# Fitting an antibody Fv to a tyrosine-rich face of an Ig-like domain

The binder covered a patch of strands and loops, rich in tyrosines and serines, on an Ig-like domain-containing protein from Adineta steineri. All structures and binding effects here were computed rather than measured, and may be mistaken.

Target sequence: MNDVTRLATAGSGLTSDYSLFSTGTWVRFSGAGGTQIITSSPGLYHCTAQYSGWYSGSLPSSGETVNGTVCYTYSASSCYYANIISVTNCGSFYVYDLVNPSMSYMRYCTV

Starting Fv: VH: QVQLQESGPGLVAPSQSLSITCTVSGFSLTDYDVNWVRQPPGKGLEWLGMIQYDGDTNYNSALKSRLSISKDNSKSQVFLKMNSLHTDDTARYYCARTGDFLKLYWGQGTTLTVSS VL: DIVLTQSPASLSASVGETVTITCRASGNLNRNLAWYQQKQGKSPQLLVYYAFMLADGVPSRFSGSGSGTQYSLKINSLQPDDFGSYYCQHEINHLMTFGGGTKLEIK

Backbone model:
Amino acid sequence: MNDVTRLATAGSGLTSDYSLFSTGTWVRFSGAGGTQIITSSPGLYHCTAQYSGWYSGSLPSSGETVNGTVCYTYSASSCYYANIISVTNCGSFYVYDLVNPSMSYMRYCTV
Amino acid sequence: QVQLQESGPGLVAPSQSLSITCTVSGFSLTDYDVNWVRQPPGKGLEWLGMIQYDGDTNYNSALKSRLSISKDNSKSQVFLKMNSLHTDDTARYYCARTGDFLKLYWGQGTTLTVSS
Amino acid sequence: DIVLTQSPASLSASVGETVTITCRASGNLNRNLAWYQQKQGKSPQLLVYYAFMLADGVPSRFSGSGSGTQYSLKINSLQPDDFGSYYCQHEINHLMTFGGGTKLEIK
Repeated sequence: MNDVTRLATAGSGLTSDYSLFSTGTWVRFSGAGGTQIITSSPGLYHCTAQYSGWYSGSLPSSGETVNGTVCYTYSASSCYYANIISVTNCGSFYVYDLVNPSMSYMRYCTV
Repeated sequence: QVQLQESGPGLVAPSQSLSITCTVSGFSLTDYDVNWVRQPPGKGLEWLGMIQYDGDTNYNSALKSRLSISKDNSKSQVFLKMNSLHTDDTARYYCARTGDFLKLYWGQGTTLTVSS
Repeated sequence: DIVLTQSPASLSASVGETVTITCRASGNLNRNLAWYQQKQGKSPQLLVYYAFMLADGVPSRFSGSGSGTQYSLKINSLQPDDFGSYYCQHEINHLMTFGGGTKLEIK
């Protein structure tokens, strides 16, 4: 995926990851739209969404896969809503087995 | 420690209005959503509605015309109002906070009896 | 609107048995399903969230599983303290739903 509106530096919007992903279909982020899910909360109203999703889990070593938590910022909490994803380190990039977030206007934010 | 405590009138006549207060501690109402749930005697849990951290409200569509949820952030209180009570509204009424991973943190509940 | 259908509605079992309670949804829950235990006269208590995550202090003989529209709560080595009612619960877009409940009675 290469989408600059998904960058953590992008402002607020009404874009949603609610129905975009299928479990078992791995995703790579690339290009100007960022190369990985951001690993610290950007705060509310980023990535052209309302609820900014960020990866709070450990990152895998090269060749390994881990399960980790994505948190979504809501109200004053950086992890009010959450889901679990899988992350694989392919050496020079990460791939993600993403799930749909629990509600509208939640989005995985990239850097 | 997150705590929620419901208080209400206990007994109300049919056709009157209900007002129940949920007093919270250990968190701010500006940070978390709070739900109202009831349970008639011997029956299951029924969600009534919620008030979001920012004051927006959502209601069970079957009851929406009779319900009003409001809060006072400075007093740490959430209010449930219900009009036109029937005997079928006899139940234990809970408030519950939504938290991380959508986990609910429940109050002890308060019993409402609607009877002449 | 999501509808949650629990089965069985009631269940009797002996101490030491393993029981399974199911919750079926009218649409995909994306594992956003919780299980609550309620003992007579008490508030519901969280057992499982996100379909399989065990809440703090809950014994490991409880486990949750499932995805999509079908979910289960399993209780291994049933104890006398496990009798009561069990509810599945889901929230989407600030609208919450409970299953109809399962009453577990110990023989």

Numbering is sequential along each chain. Binder residues are marked VH or VL, and all others belong to the target. At the start, VH lay over the Tyr74 loop and the strand beginning at Tyr80, while VL reached Ile84 and Met103. Each candidate was made from the incumbent, the best design so far, and compared with it.

## 1. VH T30I

VH T30I left predicted binding essentially unchanged. In CDR-H1, VH Thr30 had only grazed Ser75, and isoleucine found no lasting partner. The added hydrophobic surface apparently had nothing to cover, and the starting design remained the incumbent.

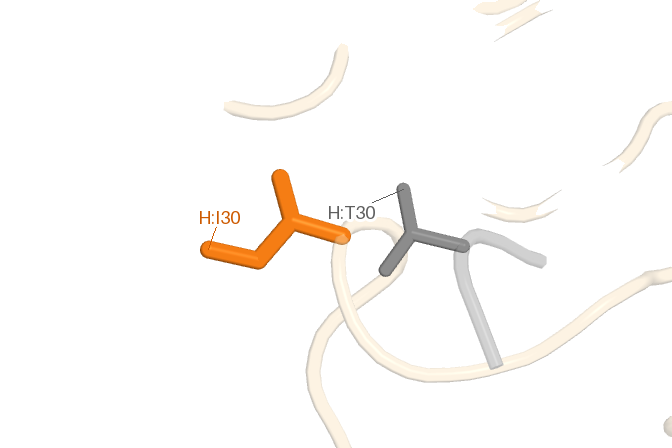
VH T30I is shown with no target residue near enough to draw; close-ups colour the old side chain gray, the new one orange and target residues blue. The close-ups each come from a single predicted structure, whose polar contacts are dashed; some don't hold up in repeat predictions, and the text doesn't count them.

## 2. VH T98I and VL F52N

With VH T98I and VL F52N, computed binding held level. In CDR-H3, VH Ile98 rested against Tyr80, replacing the threonine's backbone-mediated hydrogen bond, while VL Asn52 in CDR-L2 gave up a marginal contact with Ile84. The exchanges may have offset each other, and neither was kept.

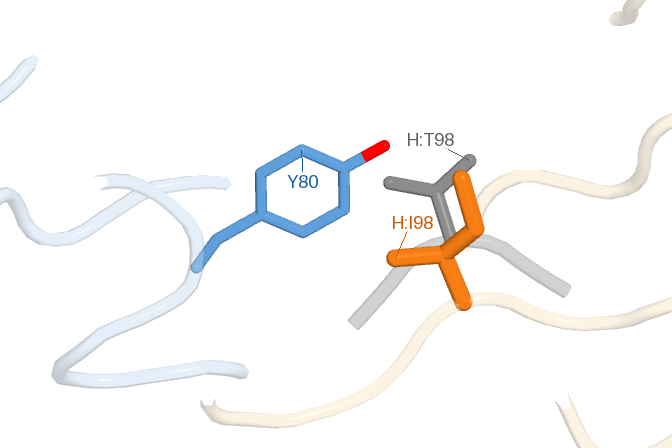
VH T98I is shown beside Tyr80.

## 3. VH Y53H/F101H

The VH Y53H/F101H candidate ranked alongside the incumbent. In CDR-H2, VH His53 preserved the tyrosine's contacts with Tyr74 and Ser75. In CDR-H3, VH His101 still met Ala82 but lost Thr69, Ile84 and a main-chain hydrogen bond with Tyr80. The contacts do not explain why this cost so little. Neither histidine was retained.

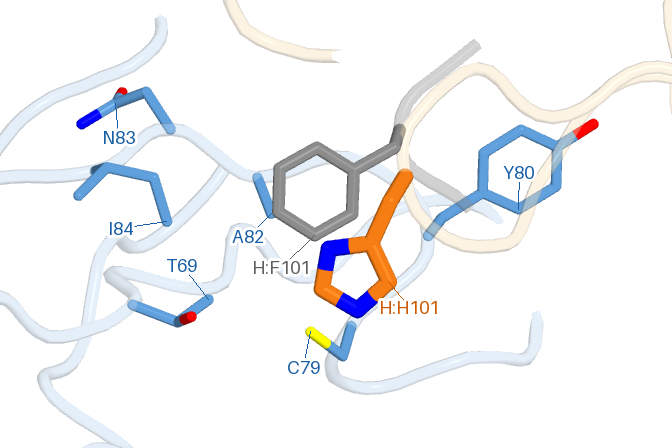
VH F101H is shown with Thr69, Tyr80, Ala82 and Ile84.

## 4. VL E91Y/N93L

VL E91Y/N93L, both in CDR-L3, made no clear difference to the modelled interface. VL Glu91 had just brushed Tyr81, whereas tyrosine lay against Tyr80 and hydrogen-bonded to it. VL Leu93 kept the Met103 contact but could not reproduce asparagine's bond to the Ser104 backbone. Gains and losses seemed to balance, and the incumbent stood.

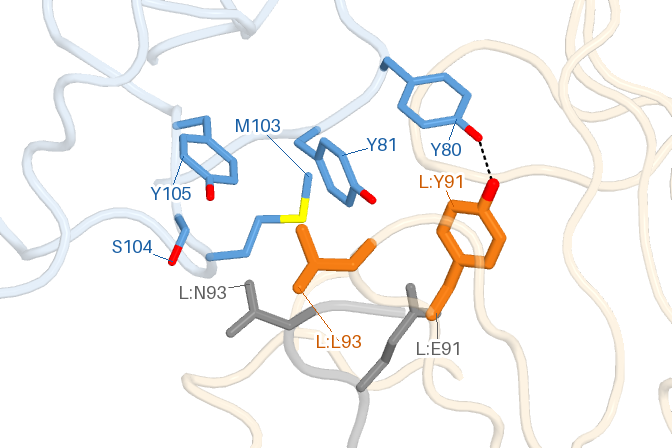
VL E91Y/N93L is shown with Tyr80, Tyr81, Met103 and Ser104.

## 5. VL N93H

Predicted binding after VL N93H was much as before. Histidine also stayed against Met103 and dropped the bond to Ser104, suggesting that this bond contributed little. Hydrogen bonds that compete with water often bring small net gains. The mutation was set aside.

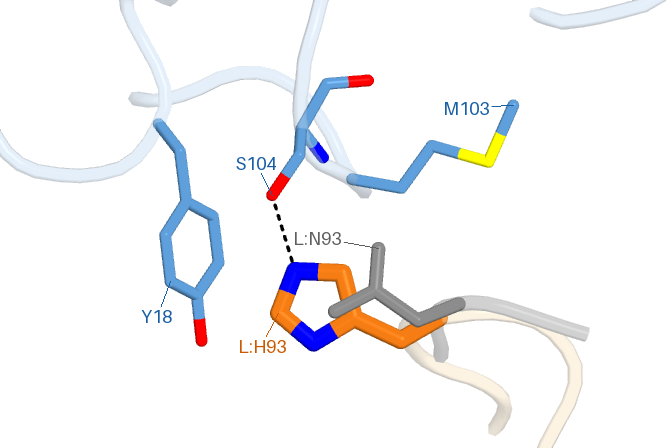
VL N93H is shown with Tyr18, Met103 and Ser104.

## 6. VH Q52R/Y53F

The modelled interface improved with VH Q52R/Y53F in CDR-H2. VH Arg52 hydrogen-bonded to Tyr74 as glutamine had, and its longer side chain also lay against that residue. VH Phe53 retained Tyr74 and Ser75 and added Leu44, a natural partner for a nonpolar ring. Elsewhere, VL His94 gained a hydrogen bond to Tyr51. Either mutation could have been responsible, and both entered the new incumbent.

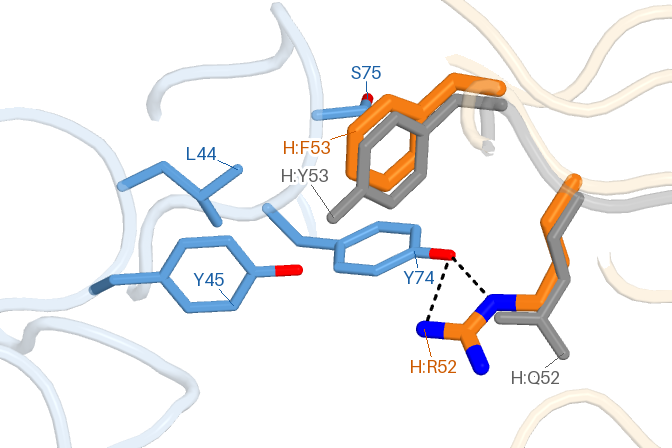
VH Q52R/Y53F is shown with Leu44, Tyr74 and Ser75.

## 7. VH L102F

VH L102F weakened predicted binding. In CDR-H3, VH Leu102 had nestled against Tyr80 and Tyr81 and shared a main-chain hydrogen bond with Tyr80. Phenylalanine kept Tyr81 and reached Met103, but lost both links to Tyr80. The larger ring probably disturbed the backbone pairing, and leucine stayed.

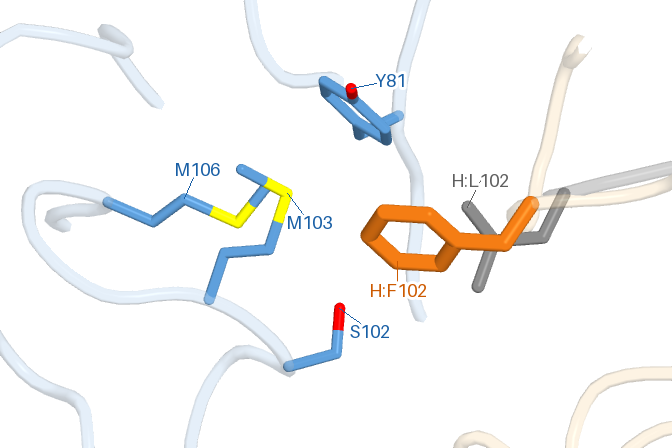
VH L102F is shown with Tyr81 and Met103.

## 8. VH D100I and VL N93S

Computed binding fell sharply with VH D100I and VL N93S. VH Asp100 in CDR-H3 had fitted against Ser77 and Cys79, hydrogen-bonding to the backbone of Ser78 and Cys79. Isoleucine, with no polar side-chain atoms, only skimmed Cys79 and Tyr80. VL position 93 was marginal before and after, making the lost aspartate the likelier cause, although this pair could not establish that. Both were discarded.

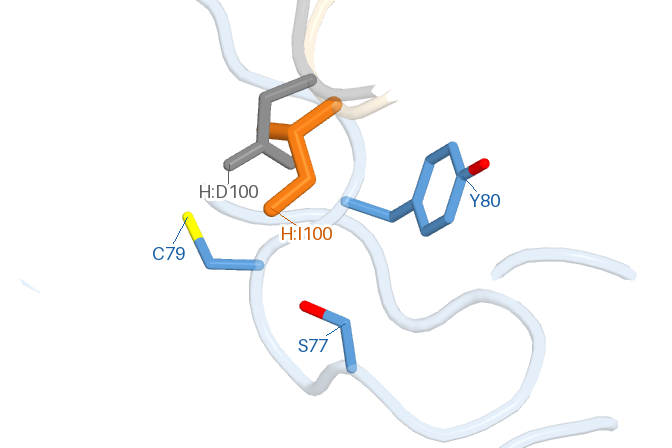
VH D100I is shown with Ser77, Cys79 and Tyr80.

## 9. VH D31M and VL H94E

Combining VH D31M with VL H94E gave a candidate that ranked lower. In CDR-H1, VH Met31 preserved the contacts with Ser75 and Ala76, which relied largely on its backbone. In CDR-L3, VL His94 had touched Tyr51 and Tyr74 and bonded to Tyr51. Glutamate made only a hydrogen bond to Tyr74, while VH Arg52 lost its own. Removing the ring from between the tyrosines plausibly did the harm, and neither mutation was kept.

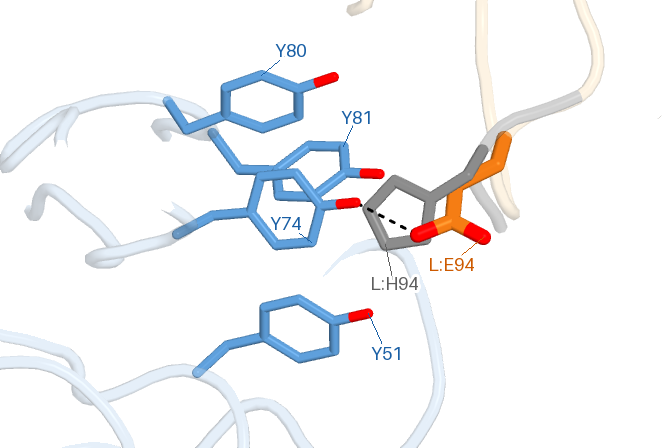
VL H94E is shown with Tyr51, Tyr74, Tyr80 and Tyr81.

## 10. VH D33Y/F53V

The modelled interaction became much weaker with VH D33Y/F53V. VH Asp33 in CDR-H1 had touched and hydrogen-bonded to Tyr74, but tyrosine engaged Tyr80 and Tyr81 instead. The short VH Val53 reached Tyr74 without Leu44 or Ser75. The Fv settled in a different position, and VH Arg52 lost hold of Tyr74. Either mutation might have unsettled this region, and the pair was dropped.

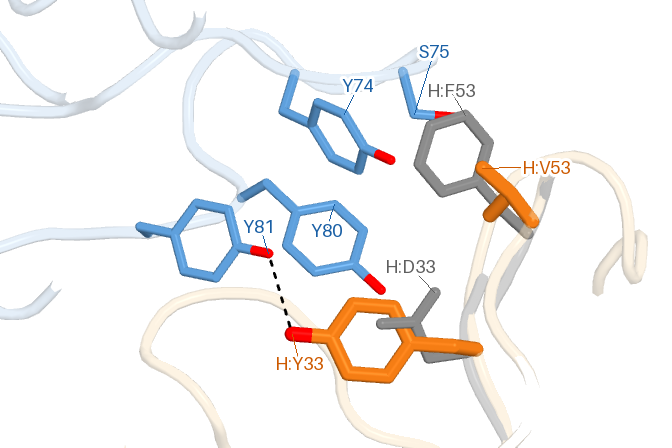
VH D33Y/F53V is shown with Tyr74, Ser75, Tyr80 and Tyr81.

## 11. VH D33Y

On its own, VH D33Y sent computed binding steeply down. The tyrosine touched Tyr74 without the aspartate's hydrogen bond, and VH Arg52 again lost its contacts there. This mutation was thus sufficient for a large loss, perhaps because the ring crowded a site suited to a short hydrogen-bond acceptor. Aspartate remained.

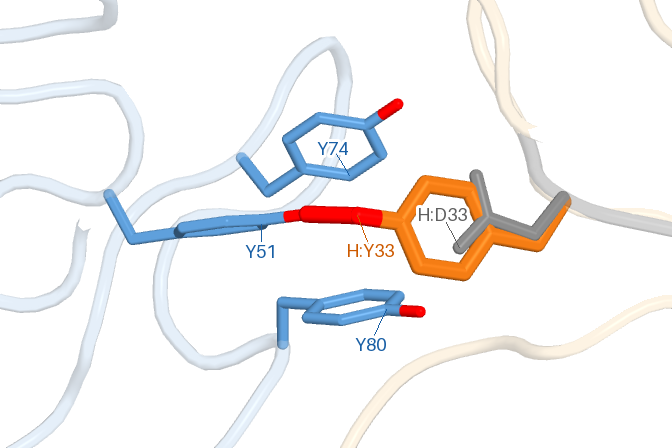
VH D33Y is shown with Tyr51, Tyr74 and Tyr80.

## 12. VL R31Y

Predicted binding was stronger with VL R31Y. In CDR-L1, VL Arg31 had lacked a consistent partner, whereas tyrosine settled against Ile84. VL Glu91 also gained a backbone-mediated bond to Tyr81, although VL Asn30 and VL Asn32 lost contacts with Ser102. Covering the hydrophobic isoleucine with a ring probably outweighed those losses, and this candidate became the incumbent.

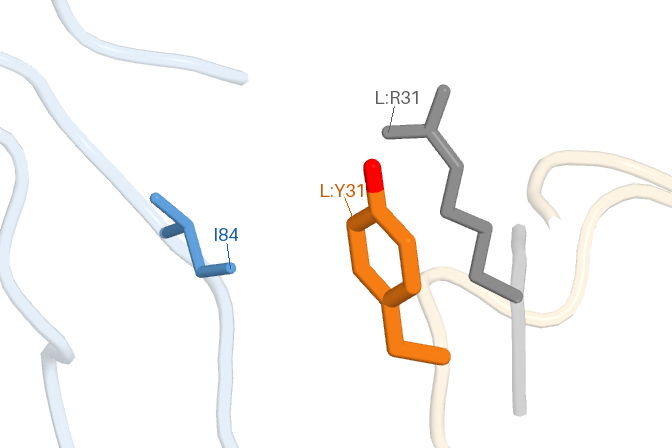
VL R31Y is shown beside Ile84.

## 13. VH D100S

The modelled interface deteriorated greatly under VH D100S. Serine hydrogen-bonded to Ser77 and the Cys79 backbone, but lost the Ser78 bond and the aspartate's close fit. Polarity alone appeared insufficient: a carboxylate can bridge neighbouring backbone amides in a way a short hydroxyl side chain cannot easily match. The incumbent was retained.

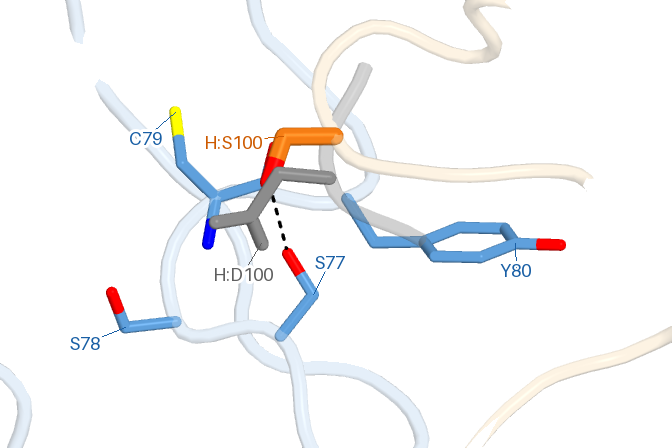
VH D100S is shown with Ser77, Ser78, Cys79 and Tyr80.

## 14. VL N30Q/M96L

With VL N30Q/M96L, computed binding went up. In CDR-L1, VL Asn30 had bonded to Ser102. Glutamine, one methylene longer, leaned on Asn83 and bonded to the Asn100 backbone. VL position 96 in CDR-L3 made no persistent target contact with either side chain. The glutamine's reach was the visible explanation, though an indirect effect of leucine remained possible. Both were carried forward.

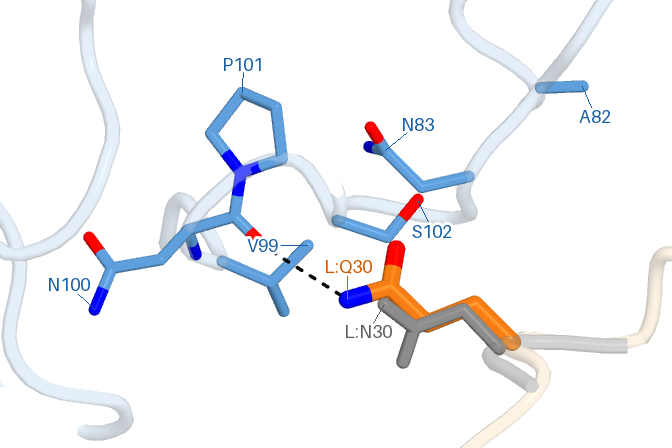
VL N30Q is shown with Asn83, Asn100 and Ser102.

## 15. VH T98F

The VH T98F candidate ranked far lower. Phenylalanine touched Tyr80 as threonine had, but other contacts disappeared: VH Arg52 no longer lay against Tyr74, VH Phe53 left Leu44, and VH Asp100 lost its snug fit with Ser77 despite gaining a hydrogen bond there. Since isoleucine had been tolerated earlier, the ring's bulk was the probable problem. Threonine stayed.

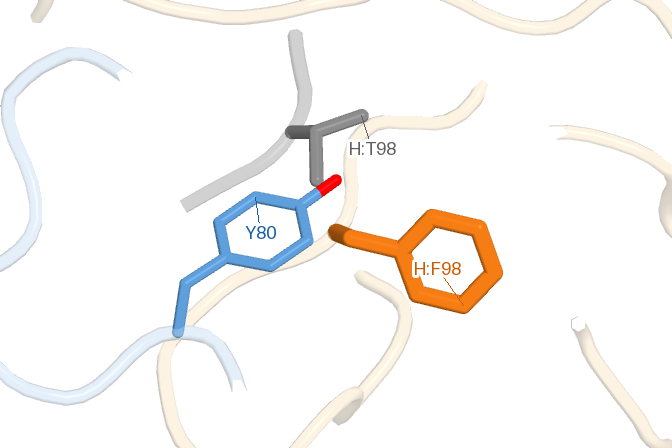
VH T98F is shown beside Tyr80.

## 16. VH F53W

VH F53W made the modelled interaction weaker. Tryptophan kept the phenylalanine's contacts with Leu44, Tyr74 and Ser75 and added Tyr45, so the contacts alone do not account for the decline. The double ring may have fitted less comfortably, and it was not adopted.

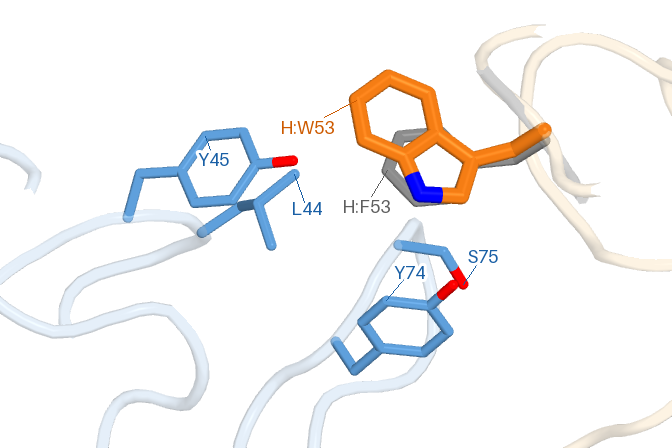
VH F53W is shown with Leu44, Tyr45, Tyr74 and Ser75.

## 17. VH D100S

Repeated on the current incumbent, VH D100S left predicted binding far weaker. This time serine only grazed Cys79 and Tyr80, replacing none of the aspartate's hydrogen bonds. VL Gln30 also slipped from Asn83, and VL Tyr31 from Ile84. The aspartate, which was kept, seemed to help seat the whole Fv.

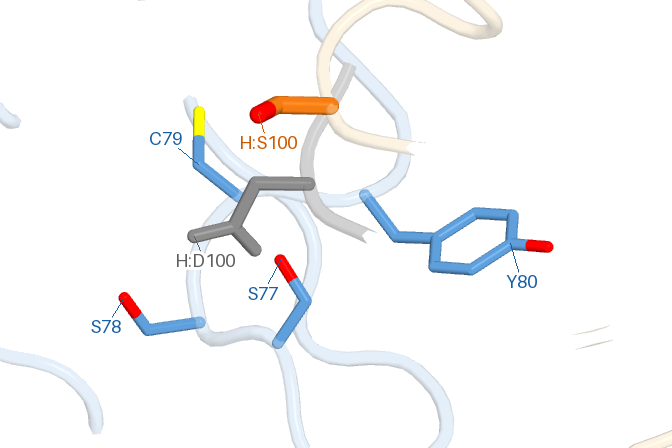
VH D100S is shown with Ser77, Ser78, Cys79 and Tyr80.

## 18. VH G99K and VL Y50W

VH G99K with VL Y50W caused a large drop in computed binding. In CDR-H3, lysine was as marginal a contact as glycine had been, but VH Asp100 lost its bond to Ser78 and VH Leu102 its main-chain bond with Tyr80. In CDR-L2, VL Trp50 kept Thr69 and Ala82 but lost the tyrosine's contact with Ile84. Removing a flexible glycine, enlarging the ring, or both could have been responsible. Neither was retained.

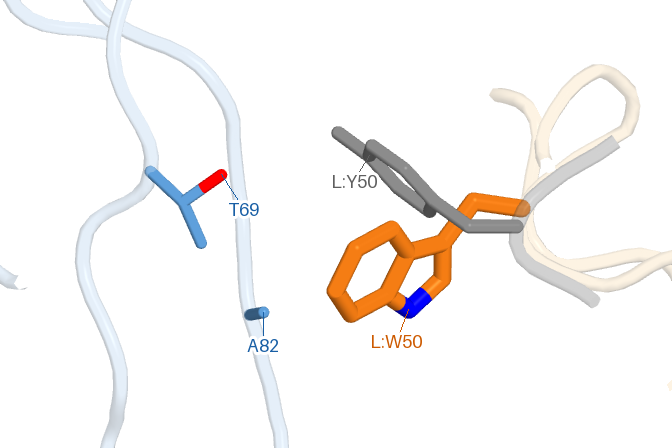
VL Y50W is shown with Thr69 and Ala82.

## The resulting Fv

Candidate 14 was the best overall, carrying VH Q52R/Y53F and VL N30Q/R31Y/M96L. It ranked far higher than the starting design, and its interface was predicted with confidence.

Final Fv: VH: QVQLQESGPGLVAPSQSLSITCTVSGFSLTDYDVNWVRQPPGKGLEWLGMIRFDGDTNYNSALKSRLSISKDNSKSQVFLKMNSLHTDDTARYYCARTGDFLKLYWGQGTTLTVSS VL: DIVLTQSPASLSASVGETVTITCRASGNLQYNLAWYQQKQGKSPQLLVYYAFMLADGVPSRFSGSGSGTQYSLKINSLQPDDFGSYYCQHEINHLLTFGGGTKLEIK

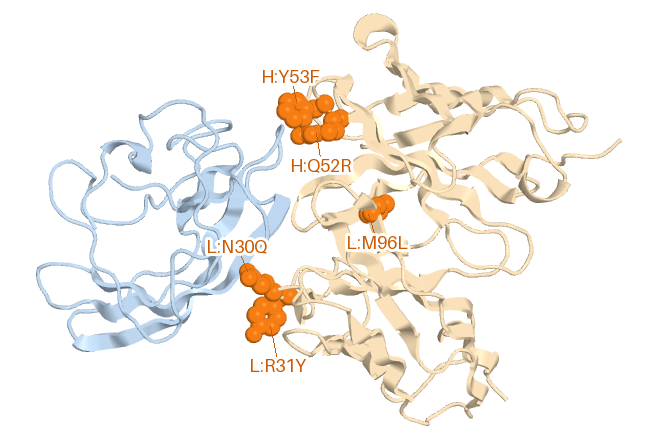
The final complex is shown with the target pale blue, the binder pale orange and side chains that differ from the start as orange spheres.

## What this target wants from a binder

The predictions favor a CDR-H3 that follows the target backbone: aspartate at VH 100 bonding to Ser78 and Cys79, with VH Phe101 and VH Leu102 pairing main chain to main chain around Tyr80. Around Tyr74 they favor the short, acidic VH Asp33, arginine at VH 52 together with phenylalanine at VH 53 to reach Leu44, and VL His94 between Tyr51 and Tyr74. Toward the other end, they favor tyrosines at VL 31 and VL 50 covering Ile84, and glutamine at VL 30, tested only alongside VL Leu96, reaching Asn83 and Asn100.

They argue against replacing either of those aspartates, putting bulky rings at VH 98 or VH 102, placing tryptophan at VH 53, or combining VH G99K with VL Y50W. Mutations at VH 30 and VL 93 offered no predicted gain. A larger ring helped the modelled interface where it reached an available hydrophobic partner, but generally hurt where a smaller residue already fitted.